A lone tryptophan sits on a helix at one side of this binding site on acylphosphatase from Roseobacteraceae. The site continues across a second helix and a loop to the edge of a strand.

Target sequence: MSEIMSARIHLTGHVESPDFPRWIARHAHKLGLDHVTTEQVPSGLQVTAVGAEEMLQALALGMSLGPESVLVETMTITTAACARQGR

Starting minibinder, 92 residues: QSFEEILREVAEKLGLSPEVEKAFAGLNLEGRLEKLEEKAKNGKEVTIPFNPSKELLRIIFSQISEEIFVRFNLEFTRAFKAQKRKEEAAAQ

Folding the sequences together gives this model.
């Protein structure tokens, strides 16, 4: 049984493609994640999401690989147990 | 169960061609997930270098849909975590 977590993820590299945030949102929704946000910043792309730990890990794995329009050089992850219980 | 066997089982479940399965095998998915698993348990910020092979990713994205790609990531991650729990139990 997976714990509900929040994750803040920072992606660096060639991650400026405008299709990447939409791709991330579609991925996260298929994984059942909630409160998904993306924000382009000068150093890369910041992503937040809430959900089951294993689904957050699956999202992180997927983002590190694609889509074809980007190249992720590094990923920085911070996770924390979600104070809100259940959904 | 080895990670190569996990990859093959997931590829079979999703009907992936041998070429796609081989491309995924070259991406070191187990190493990526091991770093994610280790750092997630500690609640600390972790920086993970990636730089995946674009040649391998081009093979993958040319042959499978975005939906299948997401299902692969989900199924592989689940199997990886199940195997890690099994190894942890056996080590006690």
């Amino acid at each position: 049984m997976s714990e509900i977590m929040s994750a803040r993820i920072h992606l660096t590299g060639h991650v400026e493609s405008p299709d990447f945030p939409r791709w991330i949102a579609r991925h996260a929704h298929k994984l059942g994640l909630d409160h998904v946000t993306t924000e382009q910043v000068p150093s890369g792309l910041q992503v937040t999401a809430v959900g089951a730990e294993e689904m957050l890990q699956a999202l992180a794995l997927g983002m590190s690989l694609g889509p074809e329009s980007v190249l992720v050089e590094t990923m920085t992850i911070t996770t924390a147990a979600c104070a809100r219980q259940g959904r | 169960q080895s990670f190569e066997e996990i990859l093959r089982e997931v590829a079979e479940k999703l009907g992936l061609s041998p070429e796609v399965e081989k491309a995924f095998a070259g991406l070191n998915l187990e190493g990526r997930l091991e770093k994610l698993e280790e750092k997630a348990k500690n609640g600390k910020e972790v920086t993970i270098p990636f730089n995946p092979s674009k040649e391998l990713l081009r093979i993958i994205f040319s042959q499978i849909s975005e939906e299948i790609f997401v299902r692969f990531n989900l199924e592989f991650t689940r199997a990886f975590k199940a195997q890690k729990r099994k190894e942890e139990a056996a080590a006690q």

Every statement about binding here came from a predicted interface, with structures and outcomes alike computed rather than measured.

In the starting model, the binder's fifth helix ran from target Trp23 to Glu54. Its third helix covered target Leu61 and Leu65, its fourth met the loop around target Glu68, and its strand paired with target Met75 and Ile77. Each mutant was made from, and compared with, the best design so far, called the baseline.

E67D+R71W was predicted to bind better and became the baseline. On the binder's fifth helix, Glu67 had rested against target Lys30. The shorter aspartate added a salt bridge to that lysine, as did binder Glu66. Position 71 made no steady contact with either side chain, so charge pairing seemed the likelier explanation, although neither edit was tested alone.

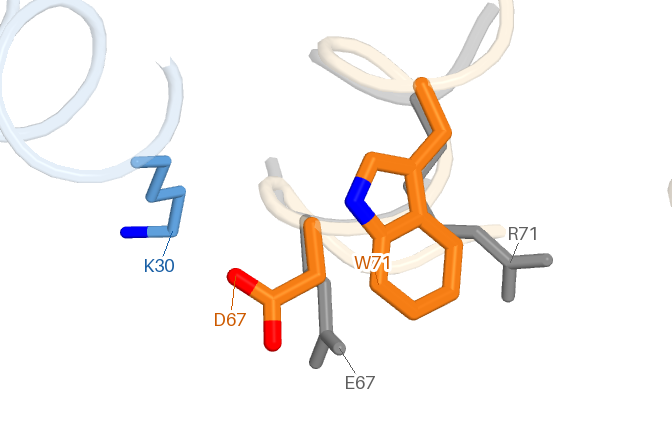
E67D+R71W with target Lys30; old side chains are gray, new ones orange and target residues blue. Dashes in these pictures mark polar contacts in a single prediction; the description keeps to bonds found in a majority of the models.

L36G+K44I+T77N was far less likely to bind, by the model, which could not place it reliably. Binder Leu36 had lain against target Ala60, Leu61 and Met75, and binder Thr77 against Gln57, while loop residue Lys44 only grazed the target strand. Glycine probably removed hydrophobic packing and loosened the third helix, though the other edits may have contributed.

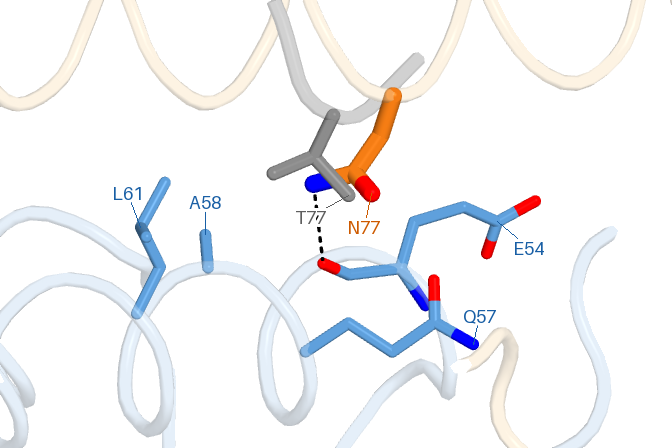
T77N with target Glu54, Gln57, Ala58 and Leu61.

I48W+F69Q was predicted to impair binding. On the binder strand, Trp48 touched target Ser64, Thr74 and Met75 but lacked isoleucine's backbone hydrogen bond to Glu73. On the fifth helix, Gln69 gave up phenylalanine's contacts with target Trp23, His27 and Leu65, a largely nonpolar patch that presumably suited an amide poorly.

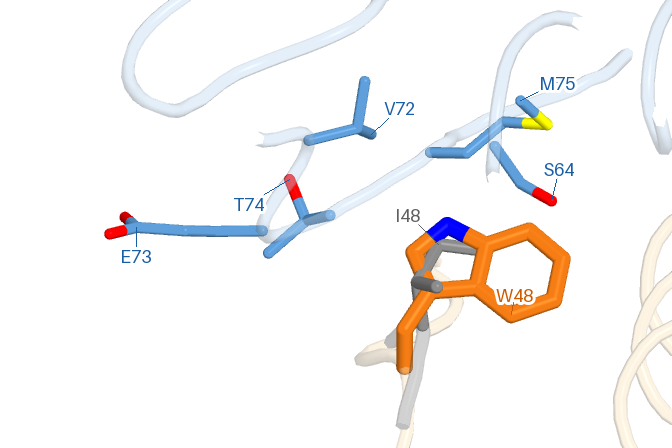
I48W with target Ser64 and Val72 to Met75.

The mutant L29R+L36E+K81S was predicted to bind far worse. On the binder's third helix, Arg29 lost target Leu65, and Glu36 traded hydrophobic packing for a hydrogen bond to target Ser64. On the fifth, Ser81 lost lysine's salt bridge to target Glu53 and hydrogen bond to Gln57. Charges are costly to bury against leucines, which may explain part of the drop.

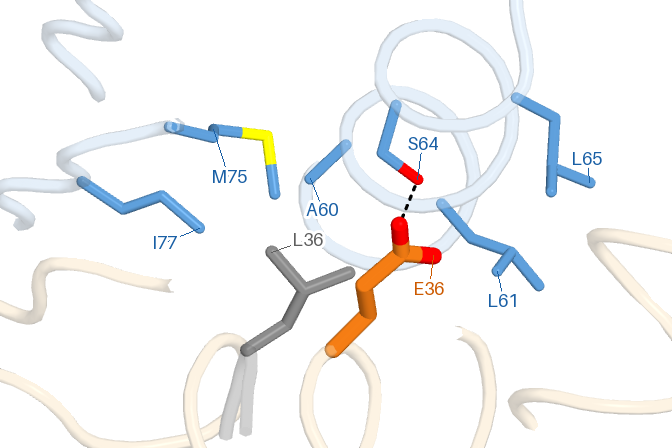
L36E with target Ala60, Leu61, Ser64 and Met75.

With L33Y+K44L, the model made binding less likely. Binder Tyr33 met target Leu61 just as leucine had, and position 44 still only brushed the target strand. The contacts did not explain the decline.

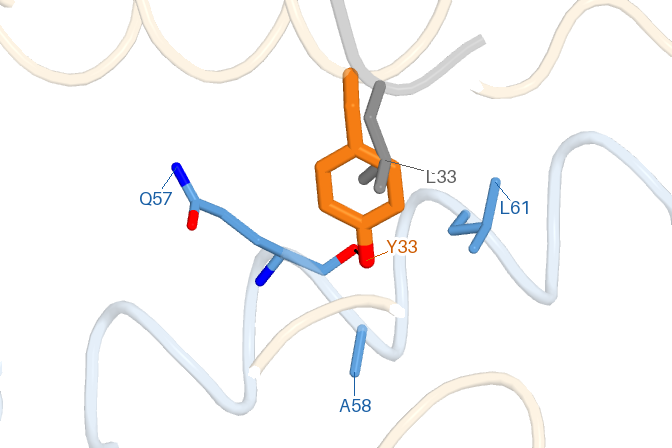
L33Y with target Gln57, Ala58 and Leu61.

R58K+S65D left predicted binding about the same and was not kept. Arg58, on the binder's fourth helix, had formed a salt bridge with target Glu68, which lysine scarcely reached. Binder loop position 65 had no lasting contact either way. The bridge seemed dispensable, as ion pairs exposed to water often are.

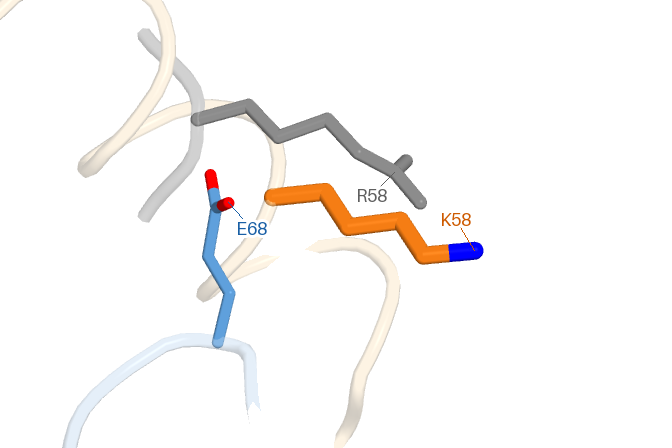
R58K with target Glu68.

R32S+V70L was predicted to bind worse. Binder Arg32 had stretched across target Leu61 and Leu65 and hydrogen-bonded to Ser64, whereas the short serine only skimmed Leu61. Binder Leu70 kept valine's target partners, His27, Lys30 and Leu31, but its neighbors lost contacts with His27 and Lys30. Both lost reach and added bulk may have mattered.

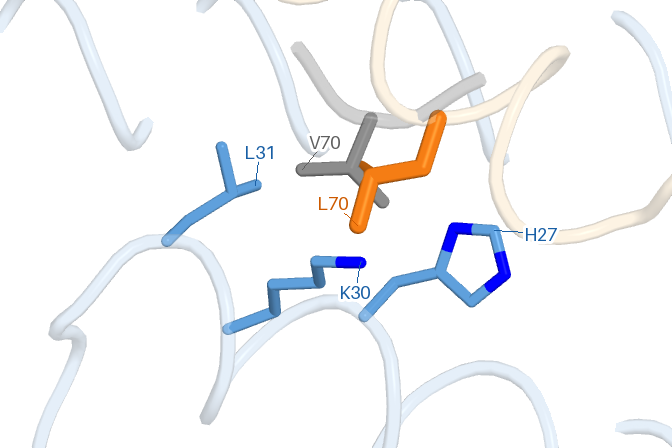
V70L with target His27, Lys30 and Leu31.

K39Q+F69L was predicted to improve binding, and both edits were carried forward. Lys39, on the binder's third helix, had hardly reached target Ile77. Glutamine settled against Ile77, Thr78 and Thr79 and hydrogen-bonded to the last. Binder Leu69 held target Trp23 but released His27 and Leu65. A neutral amide suits a threonine-rich stretch, and that gain plausibly outweighed the lost packing.

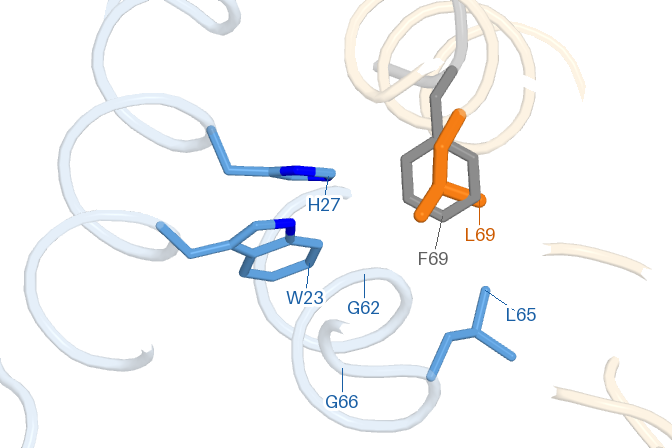
F69L with target Trp23, His27 and Leu65.

A40L+E66I was predicted to bind far worse. Binder Leu40 reached beyond target Glu53 to Gln57 and Thr79, while the adjacent Gln39 lost its hydrogen bond to Thr79, suggesting crowding. Binder Ile66 still touched target Trp23 but could not replace glutamate's salt bridge with Arg26. Extra nonpolar contact apparently failed to repay these polar losses.

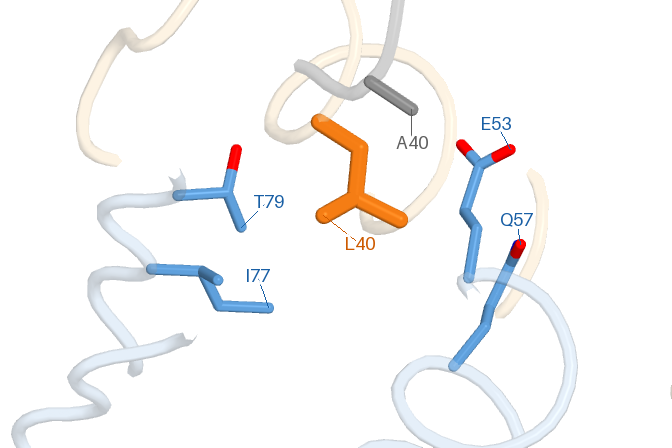
A40L with target Glu53, Gln57, Ile77 and Thr79.

By the model, G43Y+F50M was far less likely to bind, and no dependable arrangement of the complex emerged. Both edits lay in binder loops. Gly43 had sat near target Thr78 and Thr79, while Phe50 had covered target Ser64 and Val72 to Met75. Tyrosine may have strained a turn suited to glycine, or methionine may have fitted poorly.

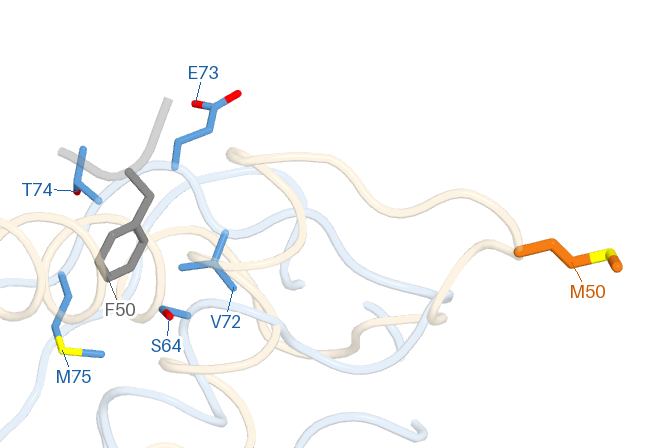
F50M, laid onto the baseline pose, with target Ser64 and Val72 to Met75.

E66F+D67H+K81M was predicted to impair binding severely, leaving the binder's position uncertain. The three original fifth-helix residues had formed salt bridges with target Arg26, Lys30 and Glu53, respectively. Removing their charges together probably erased the electrostatic match at both ends of that helix.

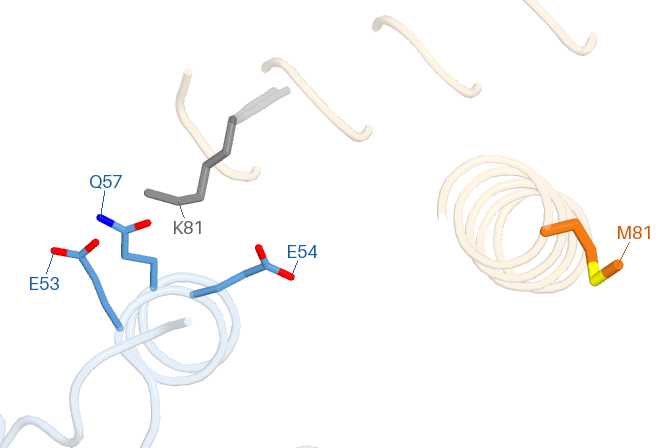
K81M, laid onto the baseline pose, with target Glu53, Glu54 and Gln57.

The mutant T47E+P52A was predicted to bind worse. Thr47, on the binder strand, had hydrogen-bonded to target Thr76, which glutamate merely grazed. In the following loop, alanine lost most of proline's contact with target Leu71 and Glu73. Either edit could have loosened the hold on the target strand.

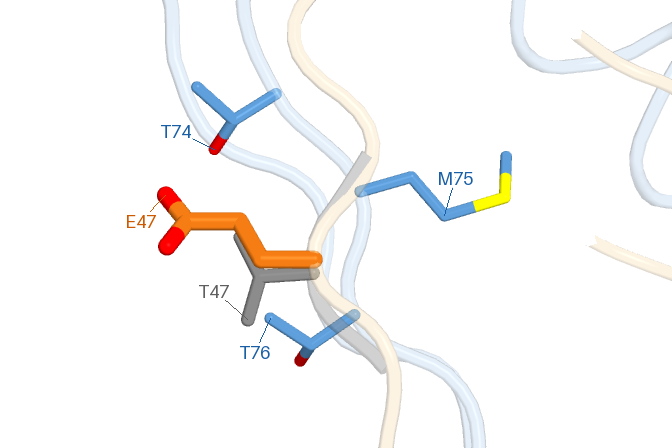
T47E with target Thr74, Met75 and Thr76.

F50A+L69F+W71R was more likely to bind, by the model, and became the baseline, returning positions 69 and 71 to their starting residues. Binder Ala50 kept the backbone hydrogen bond with target Glu73 and still touched Ser64 and Val72, so the ring appeared unnecessary. Target Leu65 regained binder Phe69, Leu27, Leu29 and Arg32, while binder Arg71 made no steady contact. Better burial of Leu65 was a plausible cause, though no single edit could be credited.

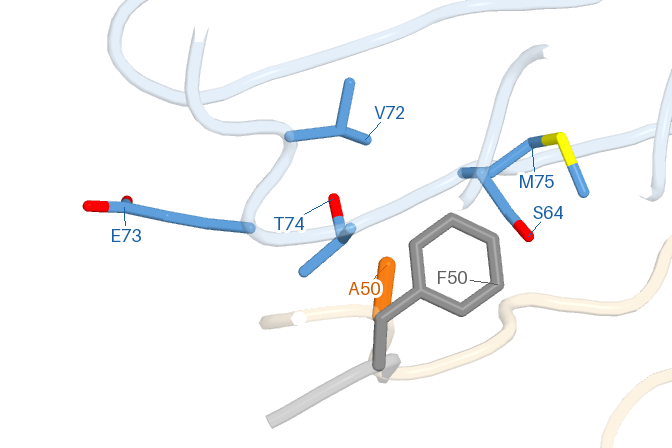
F50A with target Ser64 and Val72 to Met75.

L33H+N51L+K81Y was predicted to bind far worse. Binder His33 put a polar ring against target Leu61. In the loop after the binder strand, Leu51 lost asparagine's hydrogen bonds to the backbone of target Val72 and Glu73. Binder Tyr81 still lay against target Glu54 and Gln57, but without lysine's salt bridge or hydrogen bond. Each change could have contributed.

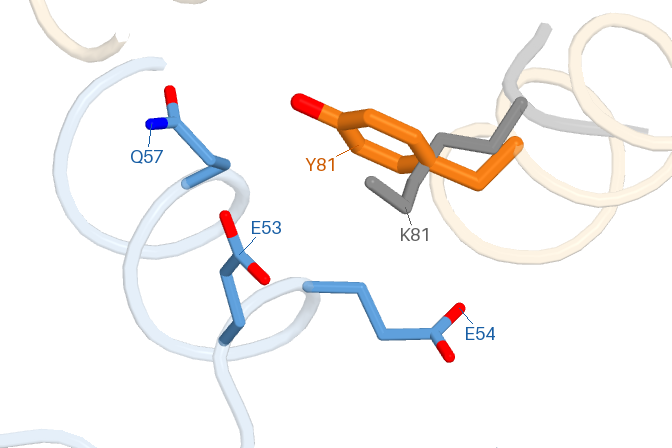
K81Y with target Glu53, Glu54 and Gln57.

N51L+L57K was predicted to impair binding. Binder Leu51 again lost the bonds to the target strand. On the fourth helix, Lys57 exchanged leucine's packing against target Leu65 for hydrogen bonds to the backbone of target Leu65, Pro67 and Val70. Only the loss at position 51 went unreplaced, making it the likelier cause.

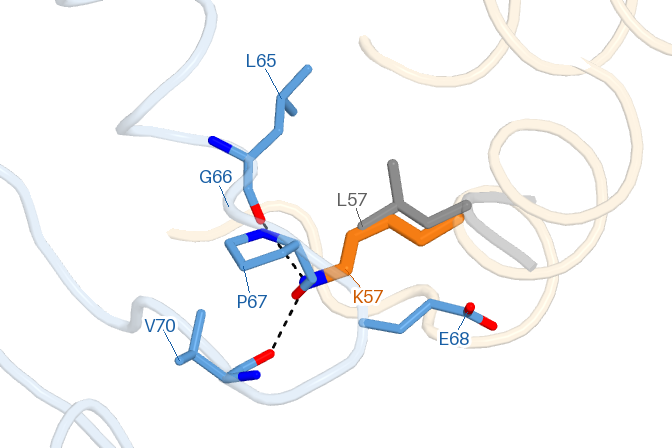
L57K with target Leu65, Pro67, Glu68 and Val70.

With E45D+I48A, the model made binding far less likely. Binder Glu45 had lain against target Thr76 and Thr78, and binder Ile48 had paired with the backbone of Met75. Neither shorter replacement held a steady contact. Alanine favors strands less than isoleucine does, which suggested how a side-chain edit could undo a backbone bond.

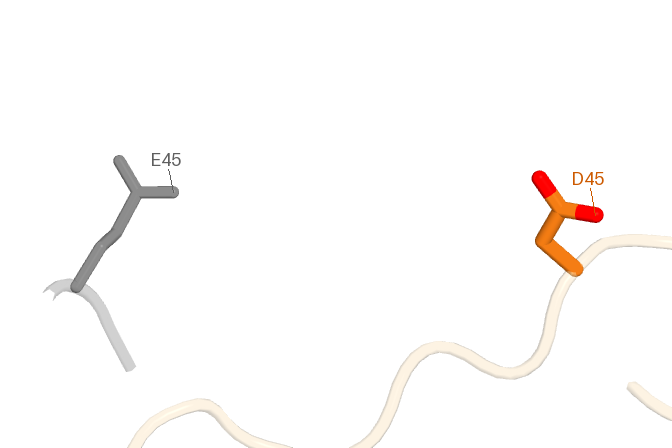
E45D, with the old binder laid onto the new pose and no target residue near enough to draw.

P52M+F69S was predicted to bind worse. Both binder positions lost contact with target Leu65, and the small, polar Ser69 also gave up Trp23. Binder Asn51 and Lys54 lost hydrogen bonds to the target backbone as well, perhaps because methionine shifted the loop between them.

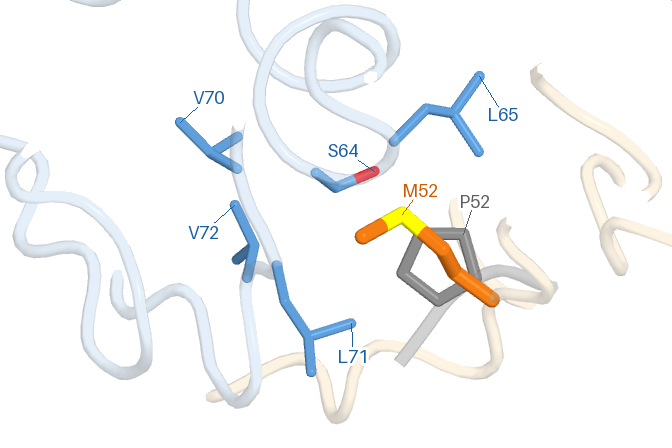
P52M with target Ser64, Leu65 and Val70 to Val72.

P52A+L57K was predicted to bind about as well as the baseline, which stayed in place. Binder Ala52 preserved proline's contact with target Leu65, and Lys57 again bonded to the target backbone, whose carbonyls suit an ammonium group. This tolerance pointed toward N51L and, less directly, T47E as the costly edits in the earlier pairings.

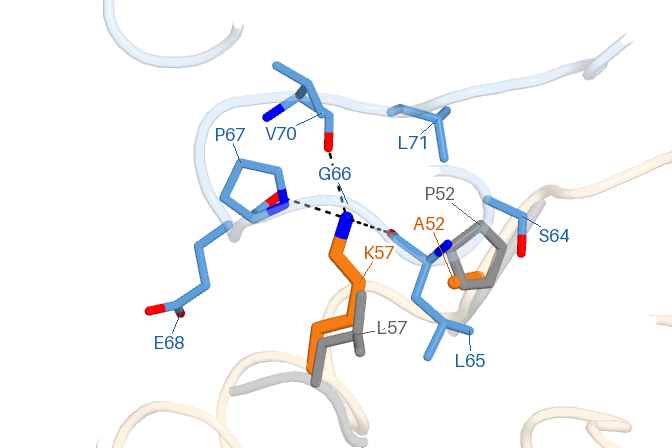
P52A+L57K with target Ser64 to Glu68, Val70 and Leu71.

I48V+F69A+V70N was predicted to impair binding greatly, and the model found no convincing placement. Binder Phe69 and Val70 had together covered target Trp23, His27, Lys30, Leu31 and Leu65. Shrinking one and making the other polar probably dismantled that packing. Any effect of the milder valine edit on strand pairing could not be separated.

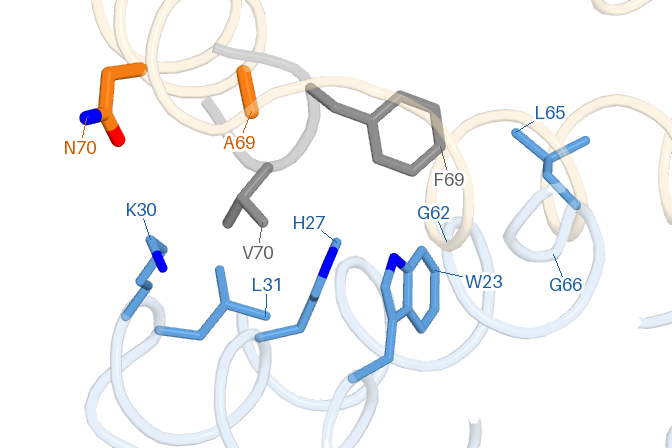
F69A+V70N, laid onto the baseline pose, with target Trp23, His27, Lys30, Leu31 and Leu65.

The best design overall was the baseline set by F50A+L69F+W71R. It differed from the start by K39Q+F50A+E67D and was predicted to bind far better.

Final sequence: QSFEEILREVAEKLGLSPEVEKAFAGLNLEGRLEKLEEQAKNGKEVTIPANPSKELLRIIFSQISEDIFVRFNLEFTRAFKAQKRKEEAAAQ

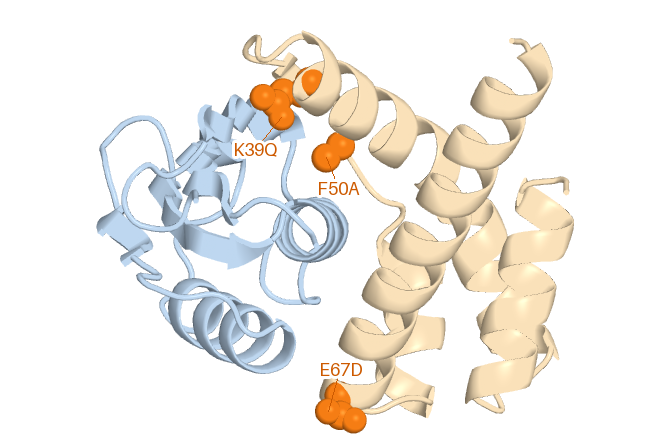
The final complex, with the target pale blue, the binder pale orange and side chains that differ from the start as orange spheres.

Since edits always came in groups, the preferences at single positions remained inferences. The predictions favored a hydrophobic center, with binder leucines at 29, 33 and 36 and the long Arg32 covering the target helix from Gln57 to Leu65. They also favored phenylalanine or leucine at binder position 69 against target Trp23, with valine at 70. Around this center they favored matched charges, with acidic binder residues at 66 and 67 facing target Arg26 and Lys30, and lysine at 81 facing target Glu53.

Along the target strand, the predictions favored backbone pairing supported by binder Ile48 and Asn51, hydrogen bonds from Gln39 and Thr47, and small residues at 40 and 43, with alanine sufficient at 50. They disfavored small, polar or charged replacements in the hydrophobic center, loss of the fifth helix's salt bridges, and edits that broke the pairing with the target strand.